# A nanobody against a Reyranella DUF4124 protein

## The starting design

The target was a DUF4124 domain-containing protein from Reyranella, possibly a single domain of it, and the binder was a 124-residue nanobody. All structures and outcomes here were computed, and no affinity was measured.

Target sequence: MRFFLHISLVGLSMFSSAAWADQAAATACSTKLSKDGQLIYSKAAPTVTPKTDIKDAVISVARPMVMNGSMSRDAARTAGEAAGECLKLLK

Starting nanobody: QVQLVESGGGLVQAGDSLRVSCAGSGFTSNINRLGWFRQAPGKEREFVASIGRSALTEYADSVRGRFTISRDNAESMMYLQMNSLKPEDTAVYYCAAATDYWNLDLSSEDFNYWGQGTQVTVSS

Folding the sequences together gives this model.
């Protein structure tokens, strides 16, 4: 009569899953963005850390596009605001 | 009420350095960007430099590498260090504050609050 003890599955849930949930939530959010918003999101997302000011990250991506004429000021503001809401989920 | 006061202007020689300061009071959490503009006689006010809450800086091409903007949030101060001054830097220098973050074309129209200006004169 020998029973194998399978208790080791219970106690090892370290919270790296919270980081994965944040990434998944942010990715799901980003799929709903406009094409301009997805472009801003994709360029800004790699720069986001817990200390990042999200609006500054968006502006750093968007301003060059506005200054070189590839995106209008109004389009960049609208798309950037929406992208920023998704980027907040990465923190 | 947001109030901005410039100081540190004066007369200097070409090649000299000068630091101008901006003291702020009445700031709310709505102040998202600080900046310097200048206006020479007979010219439109032009962008010089700006700094965001997390220290993202921008400079006009005419001053890049010579001027440095900085801020001291604990003292509610902003500074413009101006090195290698030229006669064409002669202007009234204004500090400005913006509630809007979206200064995407560096326009003065995005700034809500303005100081009275400090004169900087660079003689040849």
């Amino acid at each position: 009569m020998r029973f194998f003890l399978h208790i080791s599955l219970v106690g090892l849930s370290m919270f790296s899953s919270a980081a994965w949930a944040d990434q998944a939530a942010a990715t799901a959010c980003s799929t709903k963005l406009s094409k301009d918003g997805q472009l801003i999101y994709s360029k800004a997302a790699p720069t986001v850390t817990p200390k990042t000011d999200i609006k500054d990250a968006v502006i750093s991506v968007a301003r060059p596009m506005v200054m070189n004429g590839s995106m209008s000021r109004d389009a960049a503001r609208t798309a950037g605001e929406a992208a920023g809401e998704c980027l907040k989920l990465l923190k | 009420q947001v109030q901005l006061v410039e100081s540190g202007g004066g007369l200097v020689q070409a090649g000299d350095s000068l630091r101008v300061s901006c003291a702020g009071s009445g700031f709310t959490s709505n102040i998202n960007r600080l900046g310097w503009f200048r206006q020479a006689p007979g010219k439109e006010r032009e962008f010089v430099a700006s700094i965001g809450r997390s220290a993202l800086t921008e400079y006009a091409d005419s001053v890049r590498g010579r001027f440095t903007i900085s801020r001291d949030n604990a003292e509610s101060m902003m500074y413009l260090q101006m090195n290698s001054l030229k006669p064409e830097d002669t202007a009234v220098y204004y500090c400005a504050a913006a509630t809007d973050y979206w200064n995407l074309d560096l326009s003065s129209e995005d700034f809500n609050y303005w100081g009275q200006g400090t004169q900087v004169t660079v003689s040849s």

Residues are numbered sequentially along each chain, without an antibody numbering scheme. Every mutation was in the nanobody, and each variant was compared with the baseline, the best design up to that point.

The starting design laid CDR3 across a helical face of the target. Its Tyr101, Trp102, Leu104 and Leu106 covered a patch that included the target's Val58, Ile59, Val66, Met67 and Ala76. Its Asp100 formed a salt bridge with target Arg77, while Asp105 and Asp110 paired with target Arg73. In CDR2, Ser54 and Leu56 met target Asp56, and Glu58 paired with target Arg63. Arg33 of CDR1 lay near that same arginine.

## CDR3 and CDR2 along the target's helices

With Y101V, N103Y and L104Y, predicted binding weakened. In the baseline, Tyr101 had rested on the target's Lys55 and Ile59 and hydrogen-bonded to its Asp56. The backbone of Asn103 had bonded to target Arg63, and Leu104 had sat among target Ile59, Arg63, Val66, Ala76 and Arg77. The variant could not be placed reliably. A tyrosine may have been too large for the leucine's site, but no single mutation could be blamed.

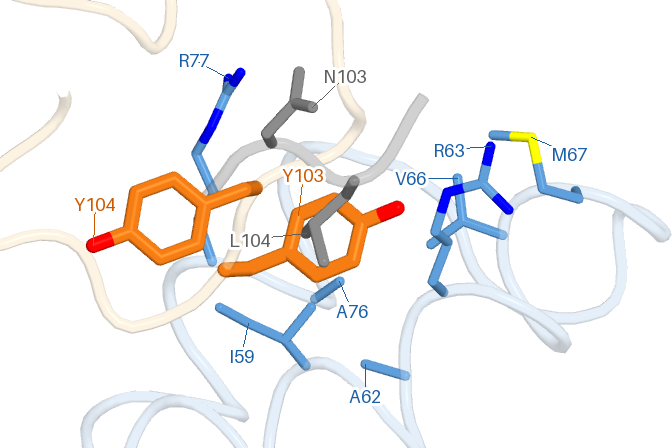
L104Y and N103Y near target Ile59, Arg63, Val66 and Arg77, with old side chains in gray, new ones in orange and target residues in blue. In every panel, a dashed line is a polar contact in that particular model; the discussion ignores those that don't recur across predictions.

Per the model, S54G and D105L together probably impaired recognition of the target. Glycine has no hydroxyl to replace the hydrogen bond from Ser54 to target Asp56, and leucine cannot form the salt bridge that Asp105 made with target Arg73. No dependable complex emerged, so it was unclear whether either loss was the cause.

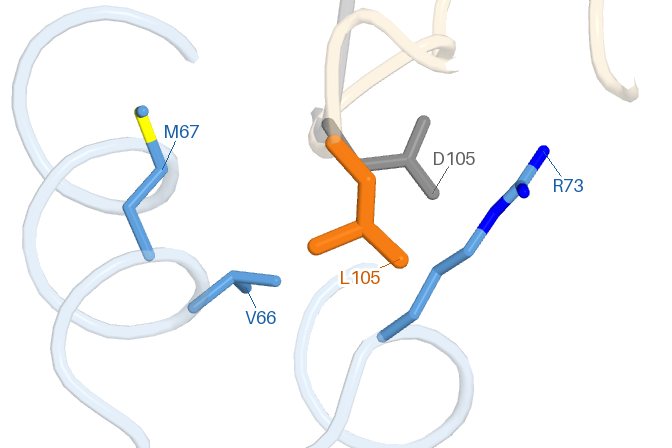
D105L beside target Val66, Met67 and Arg73.

As a result of L56A and N103Q, computed affinity decreased. The nanobody's Leu56 had leaned against target Asp56, which the much shorter alanine might not reach. Glutamine could in principle keep the backbone hydrogen bond from position 103 to target Arg63, but the binding mode was too uncertain to check.

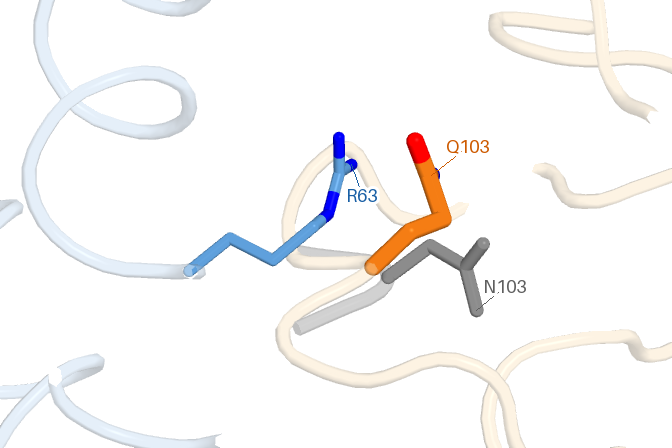
N103Q next to target Arg63.

With R33I, E58I and D110T, modelled binding weakened. The variant removed a positive charge near target Arg63, but also the acids that had paired with target Arg63 and Arg73. It had no well-defined position on the target. One possibility was that isoleucines, which can neither pair with a charge nor hydrogen-bond through their side chains, were poor neighbors for Arg63.

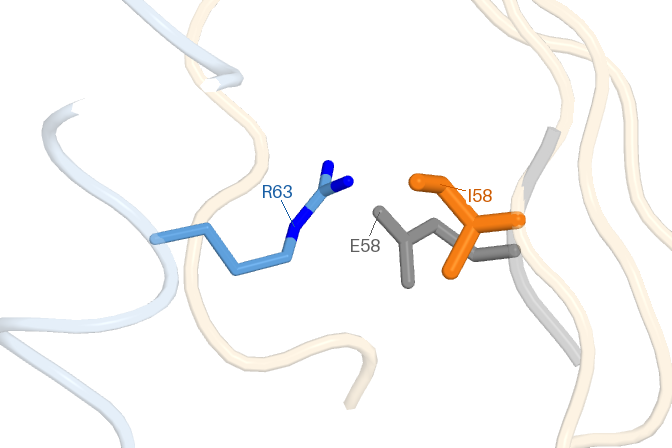
E58I next to target Arg63.

## CDR3 beside the target's Arg63 and Met67

Per the model, L106P and D110E probably impaired recognition. Leu106 had lain against target Arg63 and Met67, and Asp110 had formed a salt bridge with target Arg73. Glutamate preserved the charge at a longer reach, so proline was the more drastic substitution, although the uncertain structure could not separate their effects.

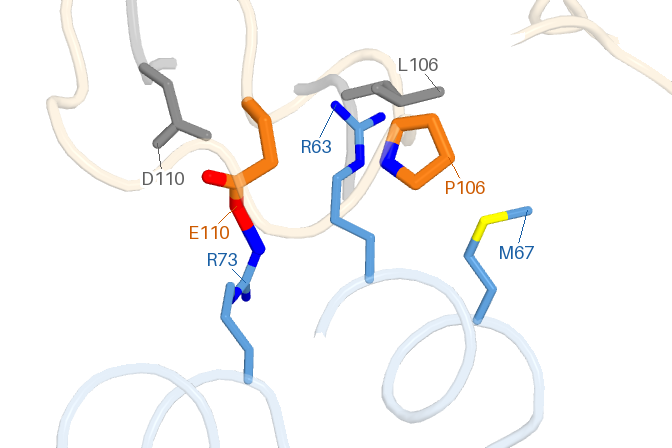
L106P and D110E with target Arg63, Met67 and Arg73.

As a result of L106P alone, predicted affinity decreased, and again the nanobody found no clear placement. The proline was therefore harmful without D110E. It reaches less far than leucine and restricts the backbone, so it may have covered target Arg63 and Met67 less well or reshaped CDR3.

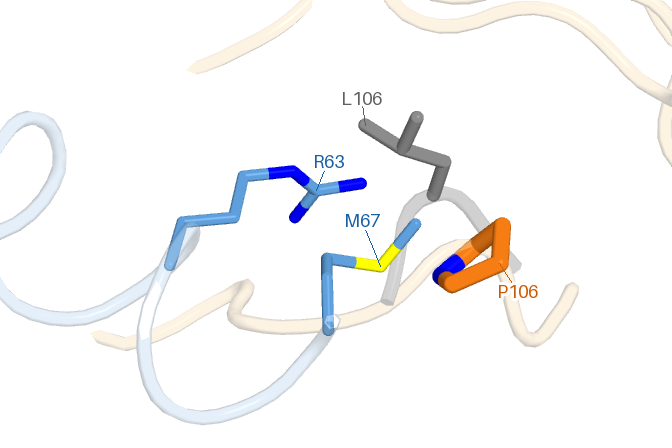
L106P facing target Arg63 and Met67.

With N103H, predicted binding weakened sharply. Asn103 had bonded to target Arg63 through its backbone, so its contacts did not explain such a large side-chain effect, and the variant gave no trustworthy structure. The histidine ring may have fitted poorly in this turn of the loop. The starting design remained the baseline.

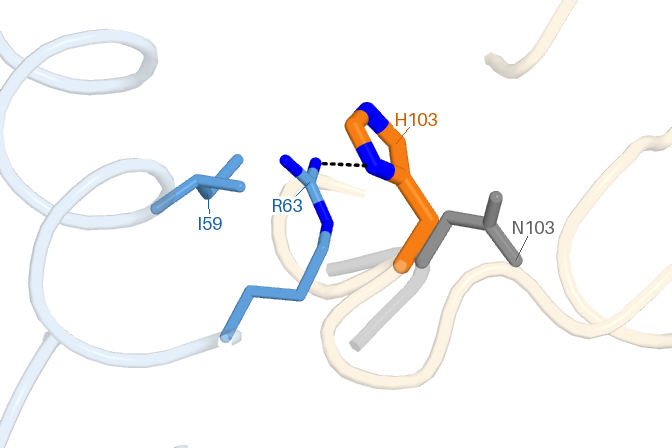
N103H near target Ile59 and Arg63.

## CDR1 and CDR2 around the target's Arg63

Per the model, R33E and Y101Q probably left recognition intact. Glu33 turned a like-charge encounter with target Arg63 into a salt bridge. Gln101 still touched target Lys55, which the nanobody's Trp102 now reached too, but it lacked the tyrosine's contacts with target Ile59 and Asp56. Gains and losses may have cancelled, and the variant was not carried forward.

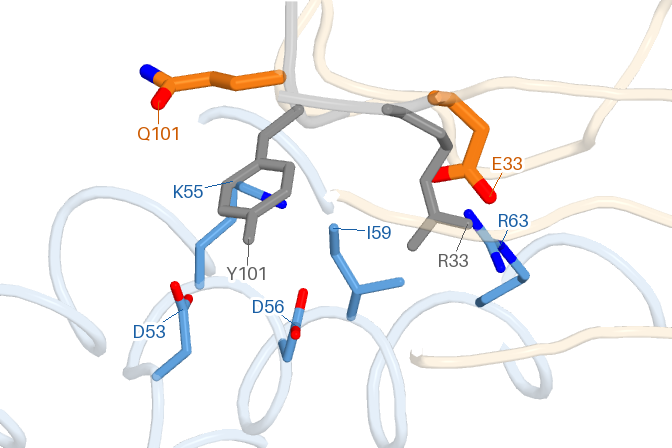
Y101Q and R33E with target Lys55, Asp56, Ile59 and Arg63.

As a result of R33E and E58T, computed affinity increased. Glu33 again formed a salt bridge with target Arg63. Thr58 gave up the glutamate's salt bridge but stayed against that arginine and hydrogen-bonded to it. Arg63 thus kept an acidic partner and lost a repelling neighbor, a plausible source of the gain, though neither mutation was tested alone. Both entered the baseline.

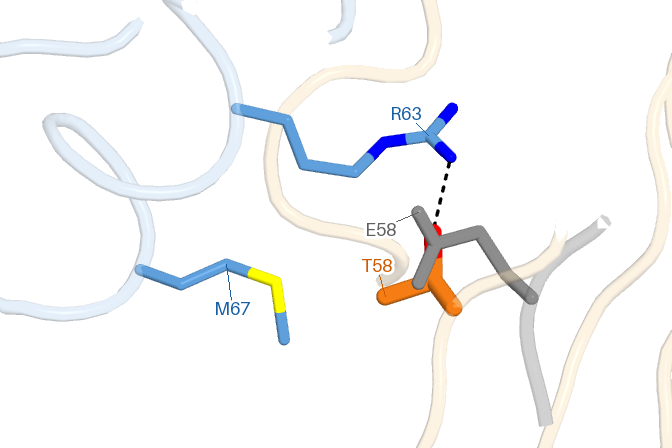
E58T beside target Arg63 and Met67.

## The patch around the target's Ile59

With W102S, modelled binding weakened greatly. Trp102 had spread across the target's Lys55, Val58, Ile59, Arg77 and Glu81, and had hydrogen-bonded to Glu81. Serine offers almost none of that surface, and the variant could not be positioned with confidence. This suggested that the indole was an anchor, supplying a broad nonpolar face and a hydrogen-bond donor at once.

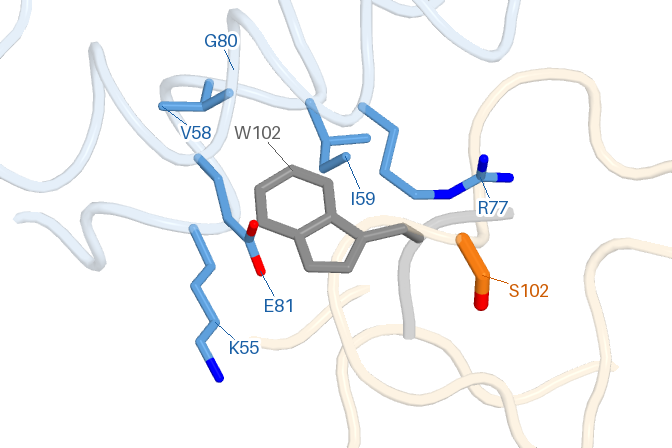
W102S among target Lys55, Val58, Ile59, Arg77 and Glu81.

Per the model, L104E probably impaired recognition. Leu104 had nestled among target Ile59, Val66, Ala76 and Arg77, and with glutamate the complex was no longer well defined. Despite the arginines nearby, the site itself was largely nonpolar, and burying a charge there was likely costly.

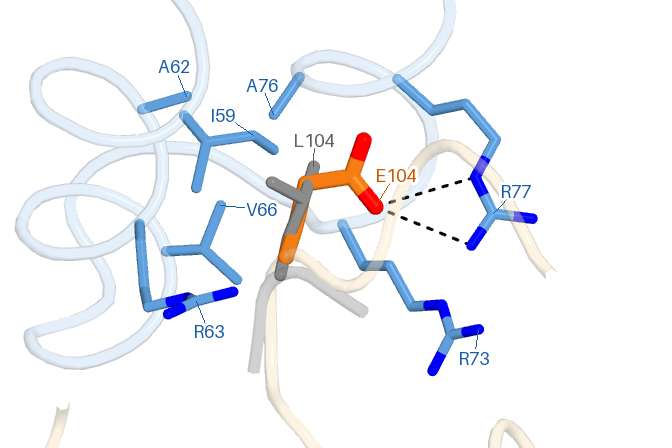
L104E surrounded by target Ile59, Arg63, Val66, Ala76 and Arg77.

As a result of T58I, L104F and D110L, predicted affinity decreased steeply. Isoleucine could not make the hydrogen bond from Thr58 to target Arg63, nor leucine the salt bridge from Asp110 to target Arg73. Phenylalanine kept position 104 nonpolar but may have overfilled the space between target Ile59 and Val66. Without a reliable structure, these explanations could not be told apart, and the baseline stood.

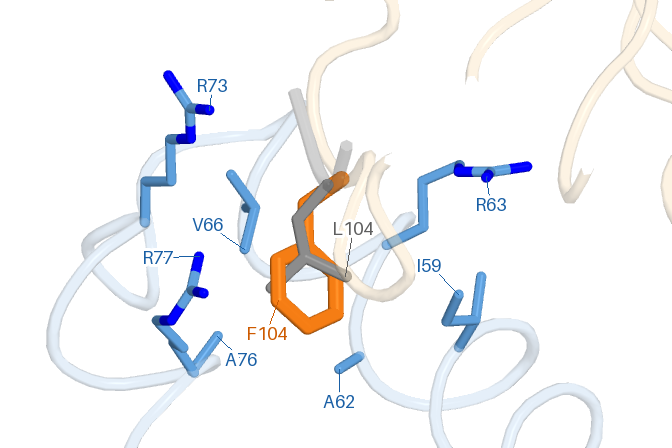
L104F surrounded by target Ile59, Arg63, Val66, Ala76 and Arg77.

## The edges of the site and the base of CDR1

With D105R, predicted binding improved. Charge did not explain this, since a salt bridge with target Arg73 gave way to a like-charge pairing. However, Arg105 lay along target Arg73 and Val66, and arginines can stack despite their charges. Elsewhere, the nanobody's Ser54 gained a hydrogen bond to target Asp53, its Thr58 reached target Met67, and its Leu104 touched target Arg63. Closer packing may have outweighed the repulsion. D105R joined the baseline.

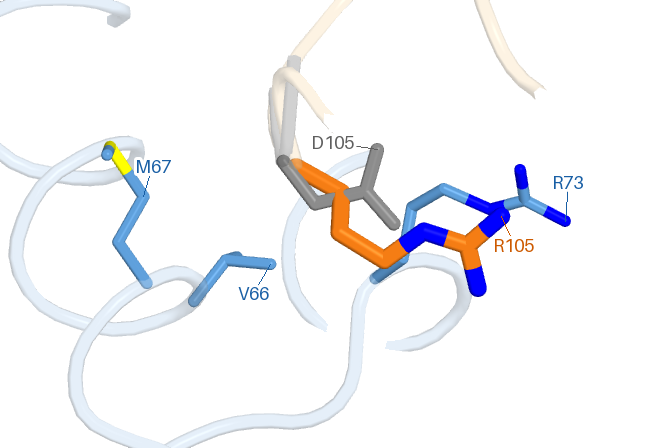
D105R beside target Val66, Met67 and Arg73.

Per the model, G52T, S54K and Y101Q together probably enhanced recognition. Gly52 had made no lasting contact, whereas Thr52 sat against target Asp56 and hydrogen-bonded to it. Lys54 replaced the serine's hydrogen bond to target Asp53 with a packing contact, placing a positive charge near an acidic edge. Gln101 stayed against target Lys55 but lost the backbone hydrogen bond that Tyr101 had made to it.

The nanobody's Leu56 also reached target Ser60, while its Leu104 and Arg105 drew away from target Arg63 and Val66, respectively. A better match between CDR2 and the acidic edge was a reasonable explanation, but the credit belonged to the set. All three mutations were carried forward.

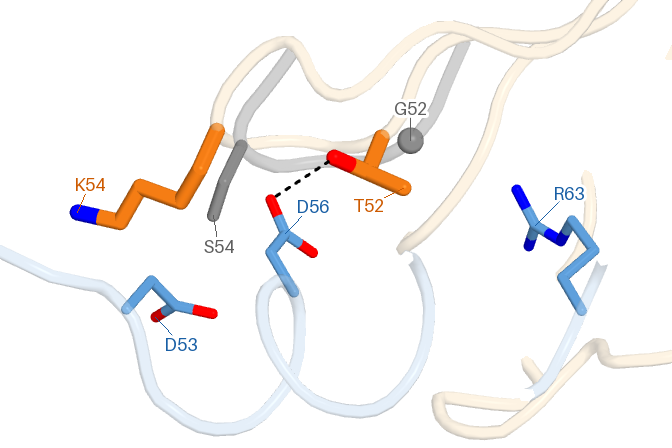
S54K and G52T near target Asp53, Asp56 and Arg63.

With L34M, computed binding held steady. Neither leucine nor methionine at this CDR1 position had sustained contact with the target, so exchanging similar nonpolar side chains probably mattered little. The baseline kept Leu34.

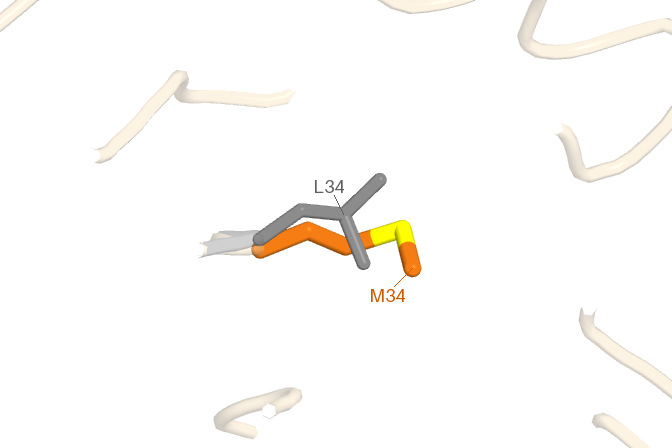
L34M, with no target residue close enough to be drawn.

## CDR3 and its neighbors across the target face

As a result of N103L and L106P, modelled affinity decreased. Leu103 kept the backbone hydrogen bond to target Arg63, and Pro106 still touched target Arg63 and Met67. The contacts changed elsewhere in the loop: Trp102 lost target Ile59 and its hydrogen bond to Glu81 while gaining Gly80, and Arg105 regained target Val66. A shift in CDR3 had apparently unseated the tryptophan. Neither mutation was kept.

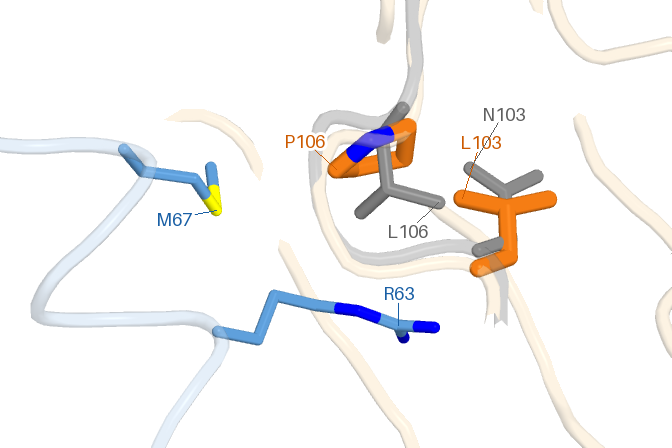
L106P and N103L facing target Arg63 and Met67.

With T52Y, Q101Y and L104A, predicted binding weakened markedly, and no convincing complex formed. Tyrosine may have been too bulky where Thr52 had bonded to target Asp56, and alanine would leave much of Leu104's site among target Ile59, Val66 and Ala76 empty. Q101Y, next to target Lys55, restored a residue that earlier baselines had tolerated. That made it the least likely cause, though none was isolated.

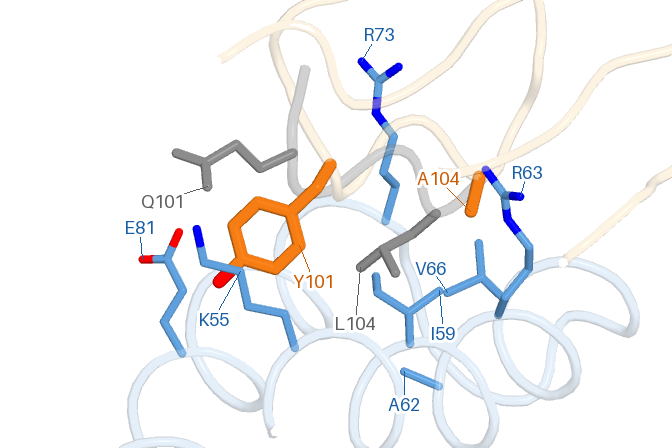
L104A and Q101Y with target Lys55, Ile59, Arg63 and Val66.

Per the model, L56F, D100P and R105Y probably impaired recognition severely. Proline removed the acid that had paired with target Arg77 and constrained the CDR3 backbone. Aromatic rings replaced Leu56, which had fitted against target Asp56, Ile59 and Ser60, and Arg105, which had lain along target Arg73. The variant's placement was uncertain, and any of these changes could have been responsible.

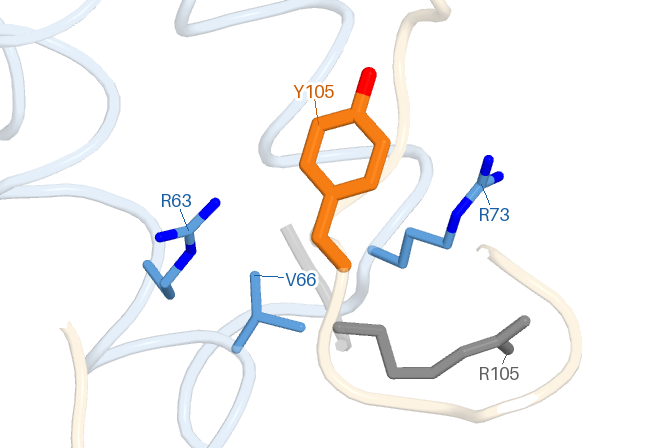
R105Y near target Arg63, Val66 and Arg73, with the variant laid onto the earlier design's pose.

As a result of L106P alone on this baseline, predicted affinity decreased sharply. Pro106 touched target Arg63 but no longer Met67. Trp102 again traded target Ile59 and the Glu81 hydrogen bond for Gly80, while Arg105 met target Val66 and its charge moved away from Arg73. The proline was thus enough to displace the tryptophan, probably by reshaping the loop. The milder drop alongside N103L hinted that Leu103 had partly compensated. The baseline kept Leu106.

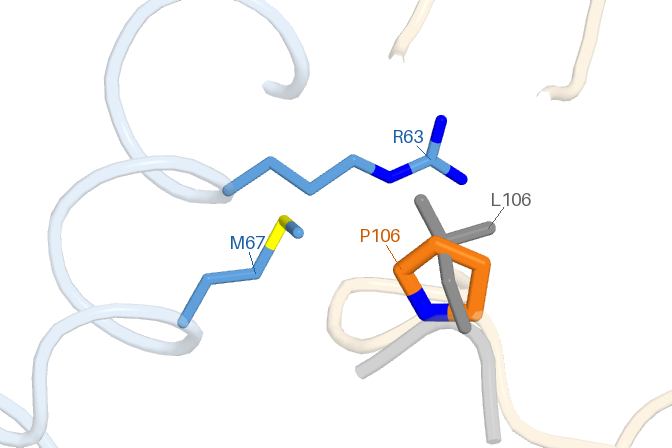
L106P facing target Arg63 and Met67.

## The resulting design

The best design carried R33E, G52T, S54K, E58T, Y101Q and D105R. It was predicted to bind far better than the starting nanobody, and its interface was modelled with confidence.

Final nanobody: QVQLVESGGGLVQAGDSLRVSCAGSGFTSNINELGWFRQAPGKEREFVASITRKALTTYADSVRGRFTISRDNAESMMYLQMNSLKPEDTAVYYCAAATDQWNLRLSSEDFNYWGQGTQVTVSS

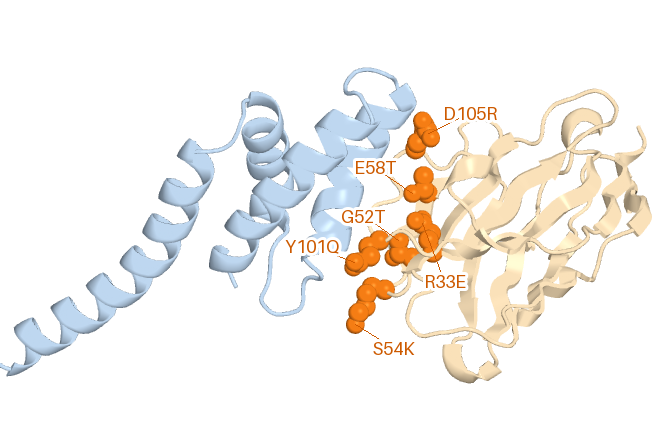
The whole final complex, with the target in pale blue, the nanobody in pale orange and the side chains that differ from the start as orange spheres.

## What the target wants from a binder

The predictions favored a nonpolar center supplied by CDR3. That meant tryptophan at position 102, covering target Val58 and Ile59 and bonding to Glu81; leucine at 104, among target Ile59, Val66 and Ala76; and leucine at 106, against target Arg63 and Met67. Serine at 102, glutamate at 104, proline at 106 and histidine at 103 were each unfavorable alone. Aromatics or alanine at 104 also fared poorly, though only in combinations.

Around that center, the predictions favored polar partners for the target's charges. Target Arg63 was best served by the nanobody's Glu33 and Thr58, together with the backbone of Asn103. The acidic edge at target Asp53 and Asp56 suited Thr52 and Lys54, which arrived together with Gln101 beside target Lys55. The best design also kept Leu56 against target Ile59 and Ser60 and Asp100 paired with target Arg77, although neither was tested alone.

Charge matching was not a complete guide, since arginine was favored over aspartate at position 105 even beside target Arg73. The most consistent computed preference was to keep Trp102 and Leu104 seated and to avoid mutations likely to distort the loop that carried them.